Student: The target is a Zn-ribbon domain-containing OB-fold protein from Paraburkholderia: MENILPSRHVDPVGRDTRNQLVLRGAVCCVCRCQVFPFSNVCPSCMGEQMSVEEFPRTGTLYSFTVMHVGPSEWRKPFAVGYVDLTNGVRVFAHLEGSRPLKIGATVELTDDVVPVGADQGVRPLFAFRSVGS

The starting design is a 79-residue minibinder: GERVRVPLPGEPDKEVEVTILKDKVEGNIRTVKLEEYTEEGEKLIYFVEIENEDADPDKNTVFLYINGEFVPIEIPKQN

In silico complex, binder last:
Amino acid sequence: MENILPSRHVDPVGRDTRNQLVLRGAVCCVCRCQVFPFSNVCPSCMGEQMSVEEFPRTGTLYSFTVMHVGPSEWRKPFAVGYVDLTNGVRVFAHLEGSRPLKIGATVELTDDVVPVGADQGVRPLFAFRSVGS
Amino acid sequence: GERVRVPLPGEPDKEVEVTILKDKVEGNIRTVKLEEYTEEGEKLIYFVEIENEDADPDKNTVFLYINGEFVPIEIPKQN
């Protein structure tokens, strides 16, 4: 590749054309390696031509923990874990919803950001929840 | 109980040691009580629920909250 693009910041959370939350990652234009969050450099081939792409909203729950400790402003208990998106990318996320969590289950991004703290200006976070059958 | 050493994020030459105080499986749910001490000597207790069905046949991944960071660690599955 002859050109080096400037470094850029890409917000990891956005909305698709249906106004649903979507995660934005990078896909290497040379080797098609996929990474989240966006990176200006491909971890596989070290190329610097990285395309911003909206990643799948669904994945498989790899692991989770129900936490009784954490930032003082967060309501407890809360759940976090790793989700393997259908494109194979692993992301760390909050987990929520009324359905029981089970490793190996299909999960999807919620429709809106999920506040995890009280009215203390806590930044919105993204979360996944189990899909029903 | 079993001891697990966890490297600190961003400081790979430093580890913390956590102790598994209780470890029980009921059905496919593993419930674990962990203990660690802060640098000031304060004891932190974690109550962790994990699905004991895991893609890794030998380990479960749990998350601790250490120095303001969520830290994944691997603990051996209970046989």
């Amino acid at each position: 590749m002859e050109n080096i693009l400037p470094s850029r910041h890409v917000d990891p959370v956005g909305r698709d054309t249906r106004n649903q939350l979507v995660l934005r990652g990078a896909v290497c234009c040379v080797c098609r390696c996929q990474v989240f969050p966006f990176s200006n450099v491909c971890p596989s081939c070290m190329g610097e031509q990285m395309s911003v792409e909206e990643f799948p909203r669904t994945g498989t729950l790899y692991s989770f923990t129900v936490m009784h400790v954490g930032p003082s402003e967060w309501r407890k208990p809360f759940a976090v874990g790793y989700v393997d998106l259908t494109n194979g990318v692993r992301v760390f996320a909050h987990l929520e919803g009324s359905r029981p969590l089970k490793i190996g289950a299909t999960v999807e991004l919620t429709d809106d950001v999920v506040p995890v703290g009280a009215d203390q200006g806590v930044r919105p976070l993204f979360a996944f929840r189990s899909v029903g059958s | 109980g079993e001891r697990v050493r966890v490297p600190l994020p961003g400081e790979p030459d430093k580890e913390v040691e956590v102790t598994i105080l209780k470890d029980k499986v009921e059905g496919n749910i593993r419930t674990v009580k962990l203990e660690e001490y802060t640098e000031e000597g304060e004891k932190l207790i974690y109550f962790v629920e994990i699905e004991n069905e895991d893609a890794d046949p030998d380990k479960n991944t749990v998350f601790l909250y250490i120095n303001g960071e969520f830290v994944p660690i691997e603990i051996p599955k209970q046989n």

Where do they meet?

Tutor: On the target's strand from Y62 to M67, the following loop from H68 to W74, the strand residues F78, V80, G81, Y82 and F92, and a loop around K102 and I103. The binder faces these mainly with its fourth, fifth and sixth strands. Every structure and binding outcome here is a computed prediction, with no experiment behind it. Each variant mutates the best binder so far, the template, and is compared with it.

Student: Binder F63 hydrogen-bonds through its backbone to target T65 and lies against T65, V80, G81, Y82 and F92. If I introduce F63Y, does predicted binding go down?

Tutor: Yes, it drops, and the complex cannot be modelled with confidence. The added hydroxyl may be hard to accommodate on this largely nonpolar patch.

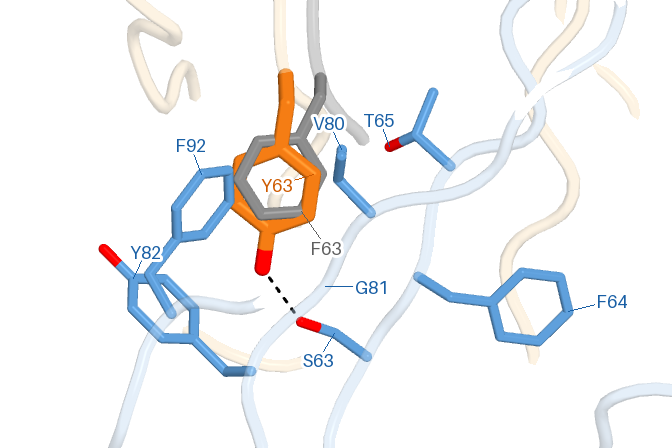
F63Y near target T65, V80, Y82 and F92, with the old side chain gray, the new one orange and target residues blue. The close-ups each come from a single predicted structure, whose polar contacts are dashed; the description keeps to bonds found in a majority of the models.

Student: Binder V48 rests on target T65. Predicted gain, loss or no change from V48A?

Tutor: Gain, so this becomes the template. Alanine still touches T65. Binder E49 gains a backbone hydrogen bond with target F64, while binder E51 loses its packing against target K102. The smaller side chain may let the strands settle together more easily.

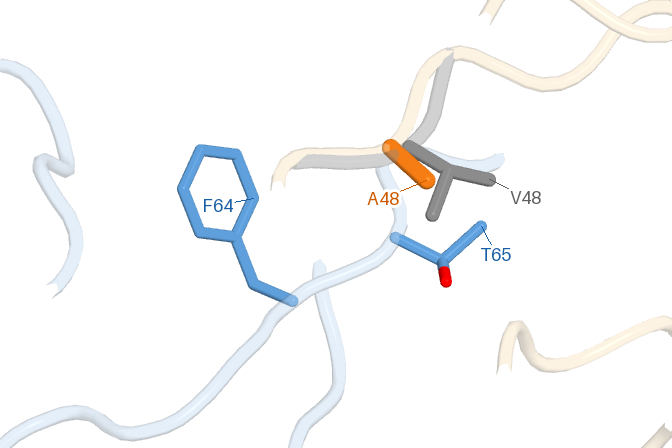
V48A beside target F64 and T65, with the old binder laid onto the new pose.

Student: Binder V62 only grazes target T65. Characterise the predicted effect of V62N.

Tutor: Strongly unfavourable, with no reliable pose. So light a contact hardly explains that. Valine suits β-strands and may support the binder's own fold.

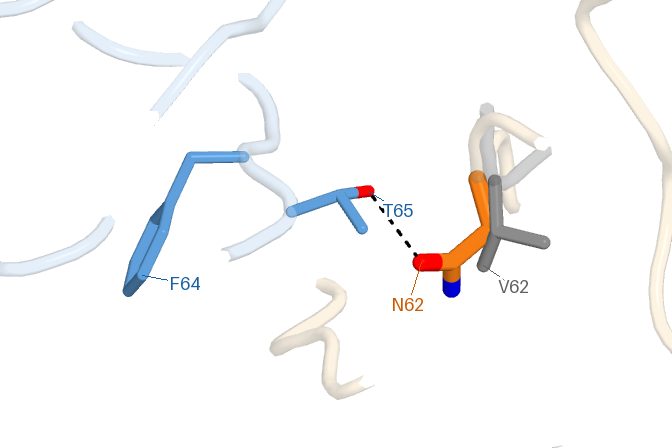
V62N near target F64 and T65.

Student: Binder L64 similarly brushes target M67. If I introduce V62H and L64P together, does predicted binding go down?

Tutor: Yes, sharply, and the placement is again uncertain. Proline removes a backbone hydrogen-bond donor and could disrupt the fifth strand, but losing the valine might be enough by itself.

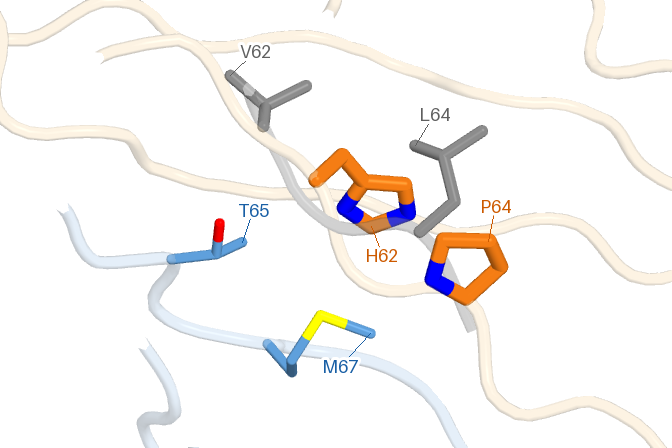
V62H and L64P near target T65 and M67.

Student: Binder L44 touches target V69, and F63 covers the patch around target V80. Predicted gain, loss or no change from L44E with F63L?

Tutor: Loss. E44 finds no lasting contact, and binder Y46 comes off target T65. L63 keeps the backbone bond and most neighbours but misses target G81. Both mutations reduce nonpolar surface, so either could be responsible.

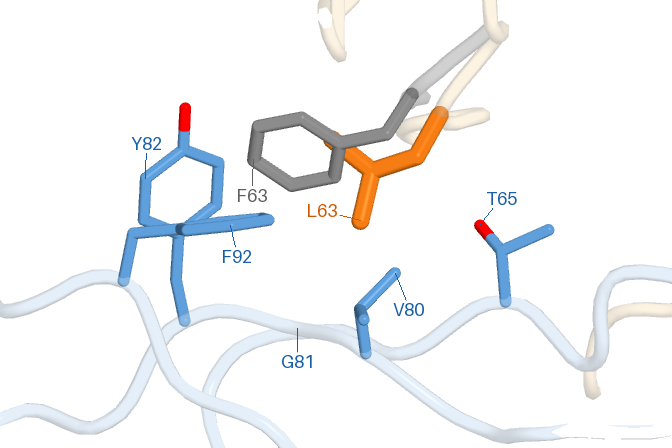
F63L among target T65, V80, G81, Y82 and F92.

Student: Binder I45 skims target V66, H68 and V69. Binder E49 touches target F64 and I103 and hydrogen-bonds to both backbones. Characterise the predicted effect of I45W with E49L.

Tutor: Unfavourable. Neither new residue keeps a stable contact, and the binder shifts, losing its F47 backbone bond to target V66 and its contacts with target V69 through L44 and G70 through Y65. The pair seems to disturb the strand alignment.

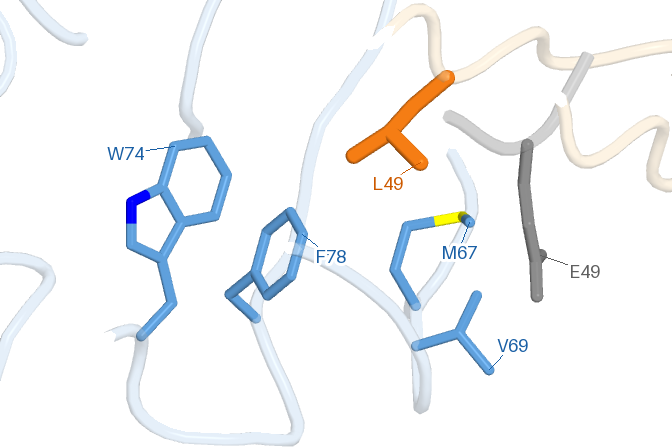
E49L with target M67, V69, W74 and F78, the old binder laid onto the new pose.

Student: Binder F47 bonds backbone to backbone with target V66 and leans on H68. Binder D56 touches and hydrogen-bonds to target Y62 and forms a salt bridge with R90. If I introduce F47P and D56M, does predicted binding go down?

Tutor: No, it rises greatly, and both enter the template. P47 stays against H68, while M56 only brushes Y62. The binder moves: its E49 now takes the backbone bond to V66, lies against that residue and hydrogen-bonds to H68. Binder L44 leaves target V69, and binder Y46 leaves target T65 and M67. The new strand alignment may fit better, though neither mutation can be credited separately.

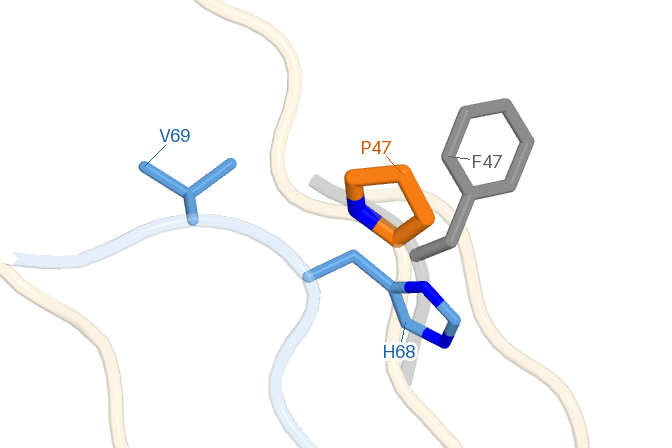
F47P beside target H68 and V69, with the old binder laid onto the new pose.

Student: Binder I50 sits against target T65. Predicted gain, loss or no change from I50K?

Tutor: A large loss. Lysine still reaches T65, and binder Y65 picks up target V69, but binder Y46, P47 and E49 lose their packing with target V69, H68 and V66, respectively. A flexible, charged side chain probably supports this strand less well than isoleucine.

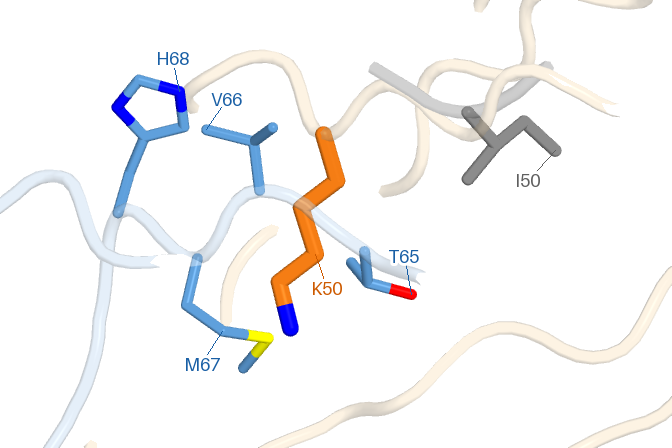
I50K near target T65, V66, M67 and H68, with the old binder laid onto the new pose.

Student: Binder L44 now has no regular contact with the target. Characterise the predicted effect of L44F.

Tutor: Neutral: binding is essentially unaltered, and the template keeps leucine. The ring finds no partner either, so its extra surface apparently adds nothing.

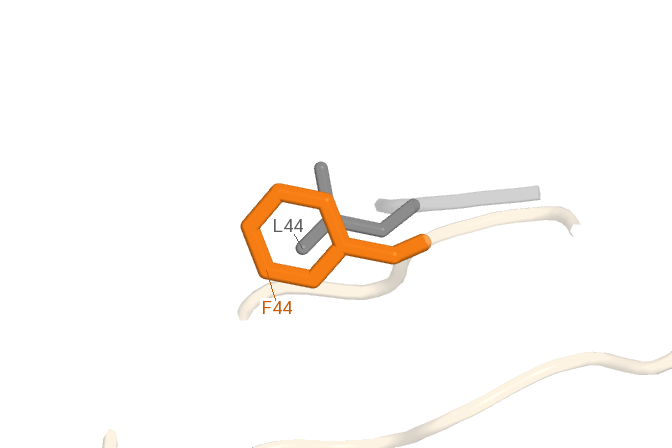
L44F, with no target residue close enough to be drawn.

Student: Binder E53 lightly touches target I103, and I50 is still against target T65. If I combine I50K with E53Q, does predicted binding go down?

Tutor: Yes, steeply. Q53 keeps the light touch, while K50 only grazes target F64. Binder Y65 gains target V69, but binder F63 loses target M67. Since I50K alone does similar harm, lysine is the likely cause.

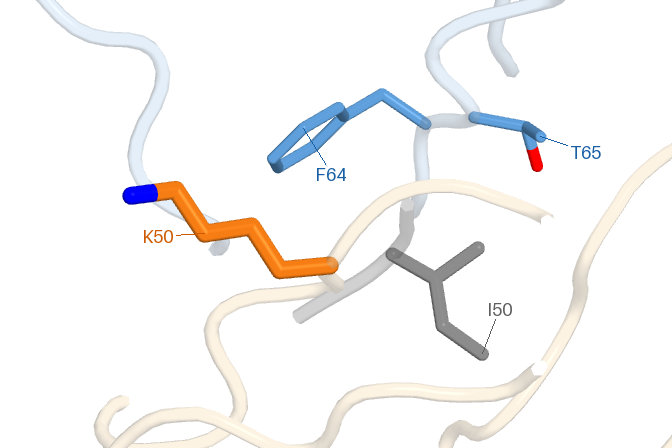
I50K near target F64 and T65.

Student: Binder D54, in a loop, rests against target I103. Predicted gain, loss or no change from D54E?

Tutor: Loss. Glutamate holds no consistent contact with the target. The charge is the same, so the extra length may be what fits poorly.

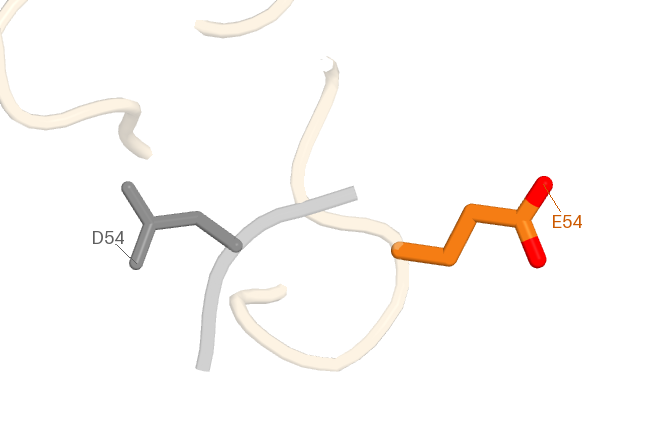
D54E, with the old binder laid onto the new pose and no target residue close enough to be drawn.

Student: Binder L64 still just brushes target M67. Characterise the predicted effect of L64Y.

Tutor: Strongly unfavourable, leaving no trustworthy model of the complex. The faint contact doesn't account for it, though leucine's shape may matter within the binder.

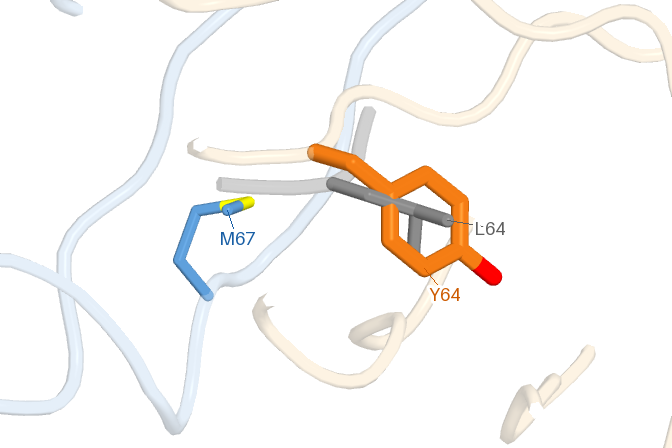
L64Y near target M67.

Student: Binder A48 lightly touches target T65, V66 and H68. If I introduce A48G, does predicted binding go down?

Tutor: Yes, a long way. Glycine grazes only T65. Binder E49 loses its packing on V66 and its hydrogen bond to H68, and binder E51 loses its bond to the target's I103 backbone. Alanine may be the useful middle, less bulky than valine and less flexible than glycine.

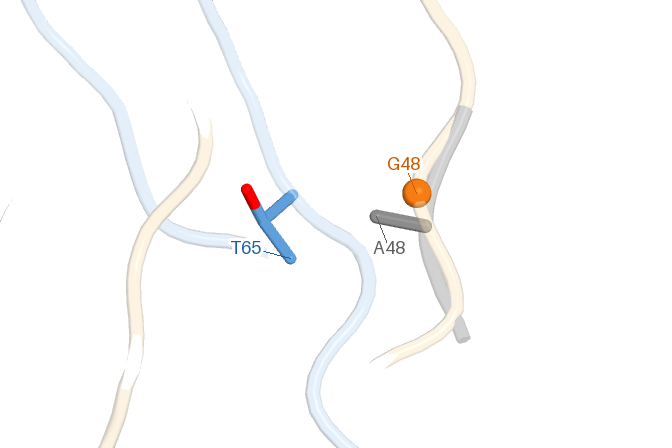
A48G beside target T65, with the old binder laid onto the new pose.

Student: Binder Y46 lies against target V69, while E49 touches and hydrogen-bonds to target V66 and H68. Predicted gain, loss or no change from Y46F with E49Y?

Tutor: A heavy loss. F46 keeps V69, and Y49 touches V66 and H68 but bonds to neither. Binder M56, T61 and Y65 gain target I103, Y82 and V69, respectively, while binder I50, E51 and F63 give up interactions with target T65, I103 and M67. The missing hydrogen bonds are a plausible cause, but Y46F may contribute.

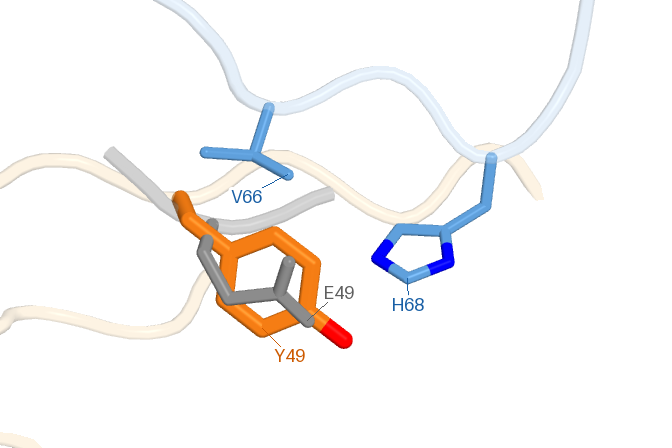
E49Y beside target V66 and H68.

Student: Binder T61 touches target S63. Characterise the predicted effect of T61M.

Tutor: Favourable: binding improves, and this is the new template. Methionine keeps S63 and also reaches target Y62 and Y82. Its long, flexible, nonpolar side chain probably suits those aromatic rings.

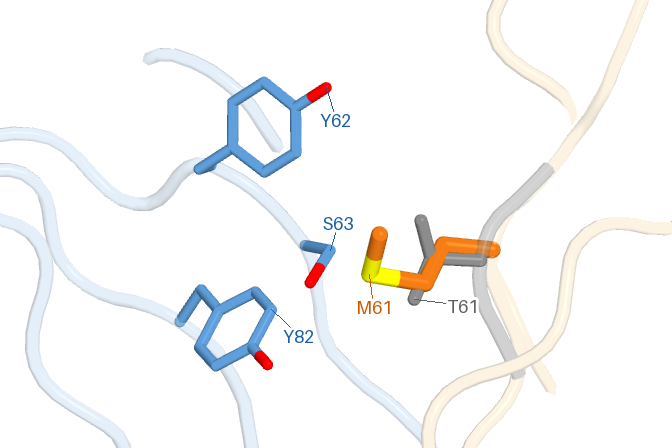
T61M with target Y62, S63 and Y82.

Student: Binder F63 now touches target T65, M67, V80, G81, Y82 and F92, with its backbone bond to T65. If I introduce F63L alone, does predicted binding go down?

Tutor: Yes, severely, and no dependable pose emerges. Leucine is also nonpolar, which suggests that the patch needs the ring's size and flat shape too.

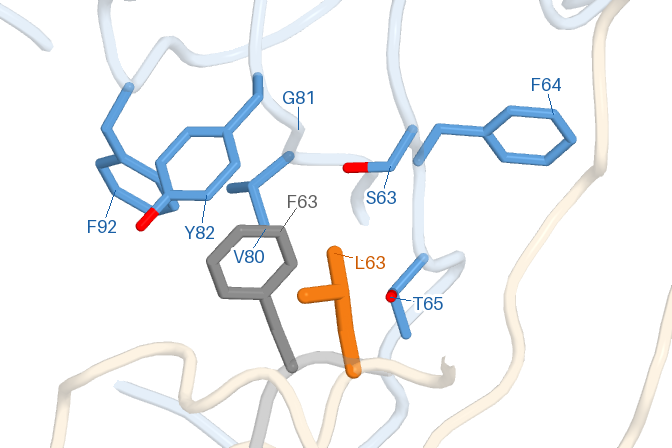
F63L near target T65, V80, Y82 and F92, with the variant laid onto the earlier design's pose.

Student: Binder E51 lies against target F64, K102 and I103, with a salt bridge to K102 and a hydrogen bond to the I103 backbone. Predicted gain, loss or no change from E51W?

Tutor: Loss. Tryptophan keeps those neighbours and adds target L101, but both polar interactions disappear. The extra packing apparently cannot replace them.

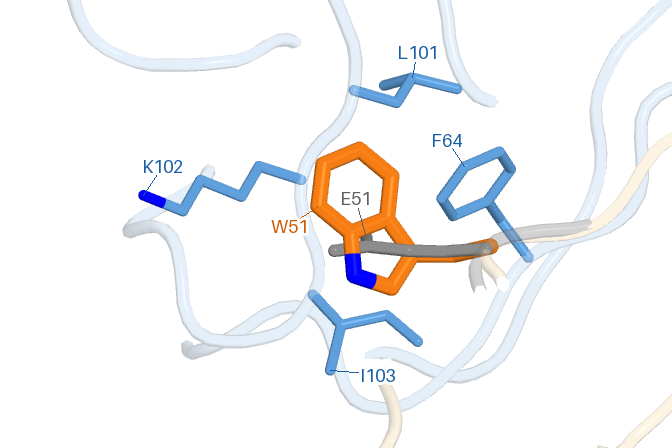
E51W among target F64, L101, K102 and I103.

Student: Binder N28 grazes target K102, as L64 does target M67. Characterise the predicted effect of N28L with L64I.

Tutor: Strongly unfavourable. L28 drifts out of contact, while I64 still brushes M67. Binder E49 loses its hydrogen bond to target H68, and binder M61 leaves target S63. Either mutation might act indirectly, through the binder's shape.

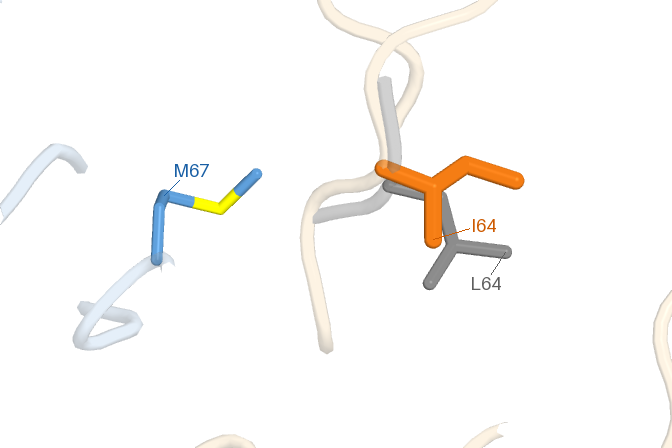
L64I near target M67.

Student: Back to binder F63, on the patch around target V80 and F92. If I introduce F63R, does predicted binding go down?

Tutor: Yes, markedly, and the binder's position becomes uncertain. Arginine would bring a charge onto a mostly nonpolar surface and, like tyrosine and leucine, probably cannot match phenylalanine's fit.

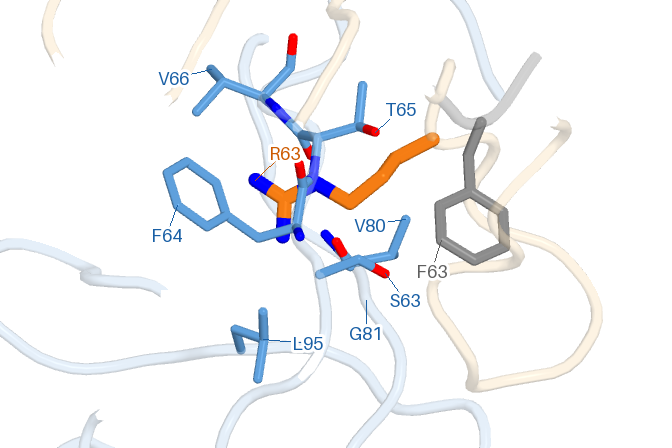
F63R near target T65, V80, G81 and L95, with the variant laid onto the earlier design's pose.

Student: Which design comes out best overall?

Tutor: The one carrying F47P, V48A, D56M and T61M, predicted to bind far better than the start, with a confidently modelled interface: GERVRVPLPGEPDKEVEVTILKDKVEGNIRTVKLEEYTEEGEKLIYPAEIENEDAMPDKNMVFLYINGEFVPIEIPKQN

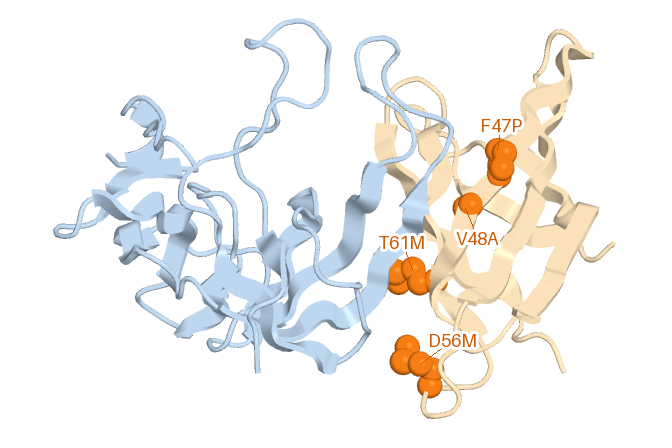
The final complex, with the target pale blue, the binder pale orange and side chains that differ from the start as orange spheres.

Student: So what does this target want from a binder?

Tutor: The predictions favour a strand paired with the target's V66 to H68 stretch, through backbone bonds from binder P47 and E49. Along it, they prefer alanine at 48, isoleucine at 50 against target T65, and glutamates at 49 and 51, facing target H68 and K102 with I103.

Beside that strand, they favour nonpolar cover: phenylalanine at binder 63 over target V80, Y82 and F92, and methionine at 61 against target Y62 and Y82. Binder Y65 on target G70 and P71, and binder F70 against target M67, W74, F78, V80 and F92, complete the interface, though neither is varied here.

They disfavour replacing F63, trading those glutamates for bulky side chains, glycine at 48, lysine at 50 and glutamate at 54. They also favour leaving binder V62 and L64 alone, since a residue that hardly meets the target may still hold the interface in shape.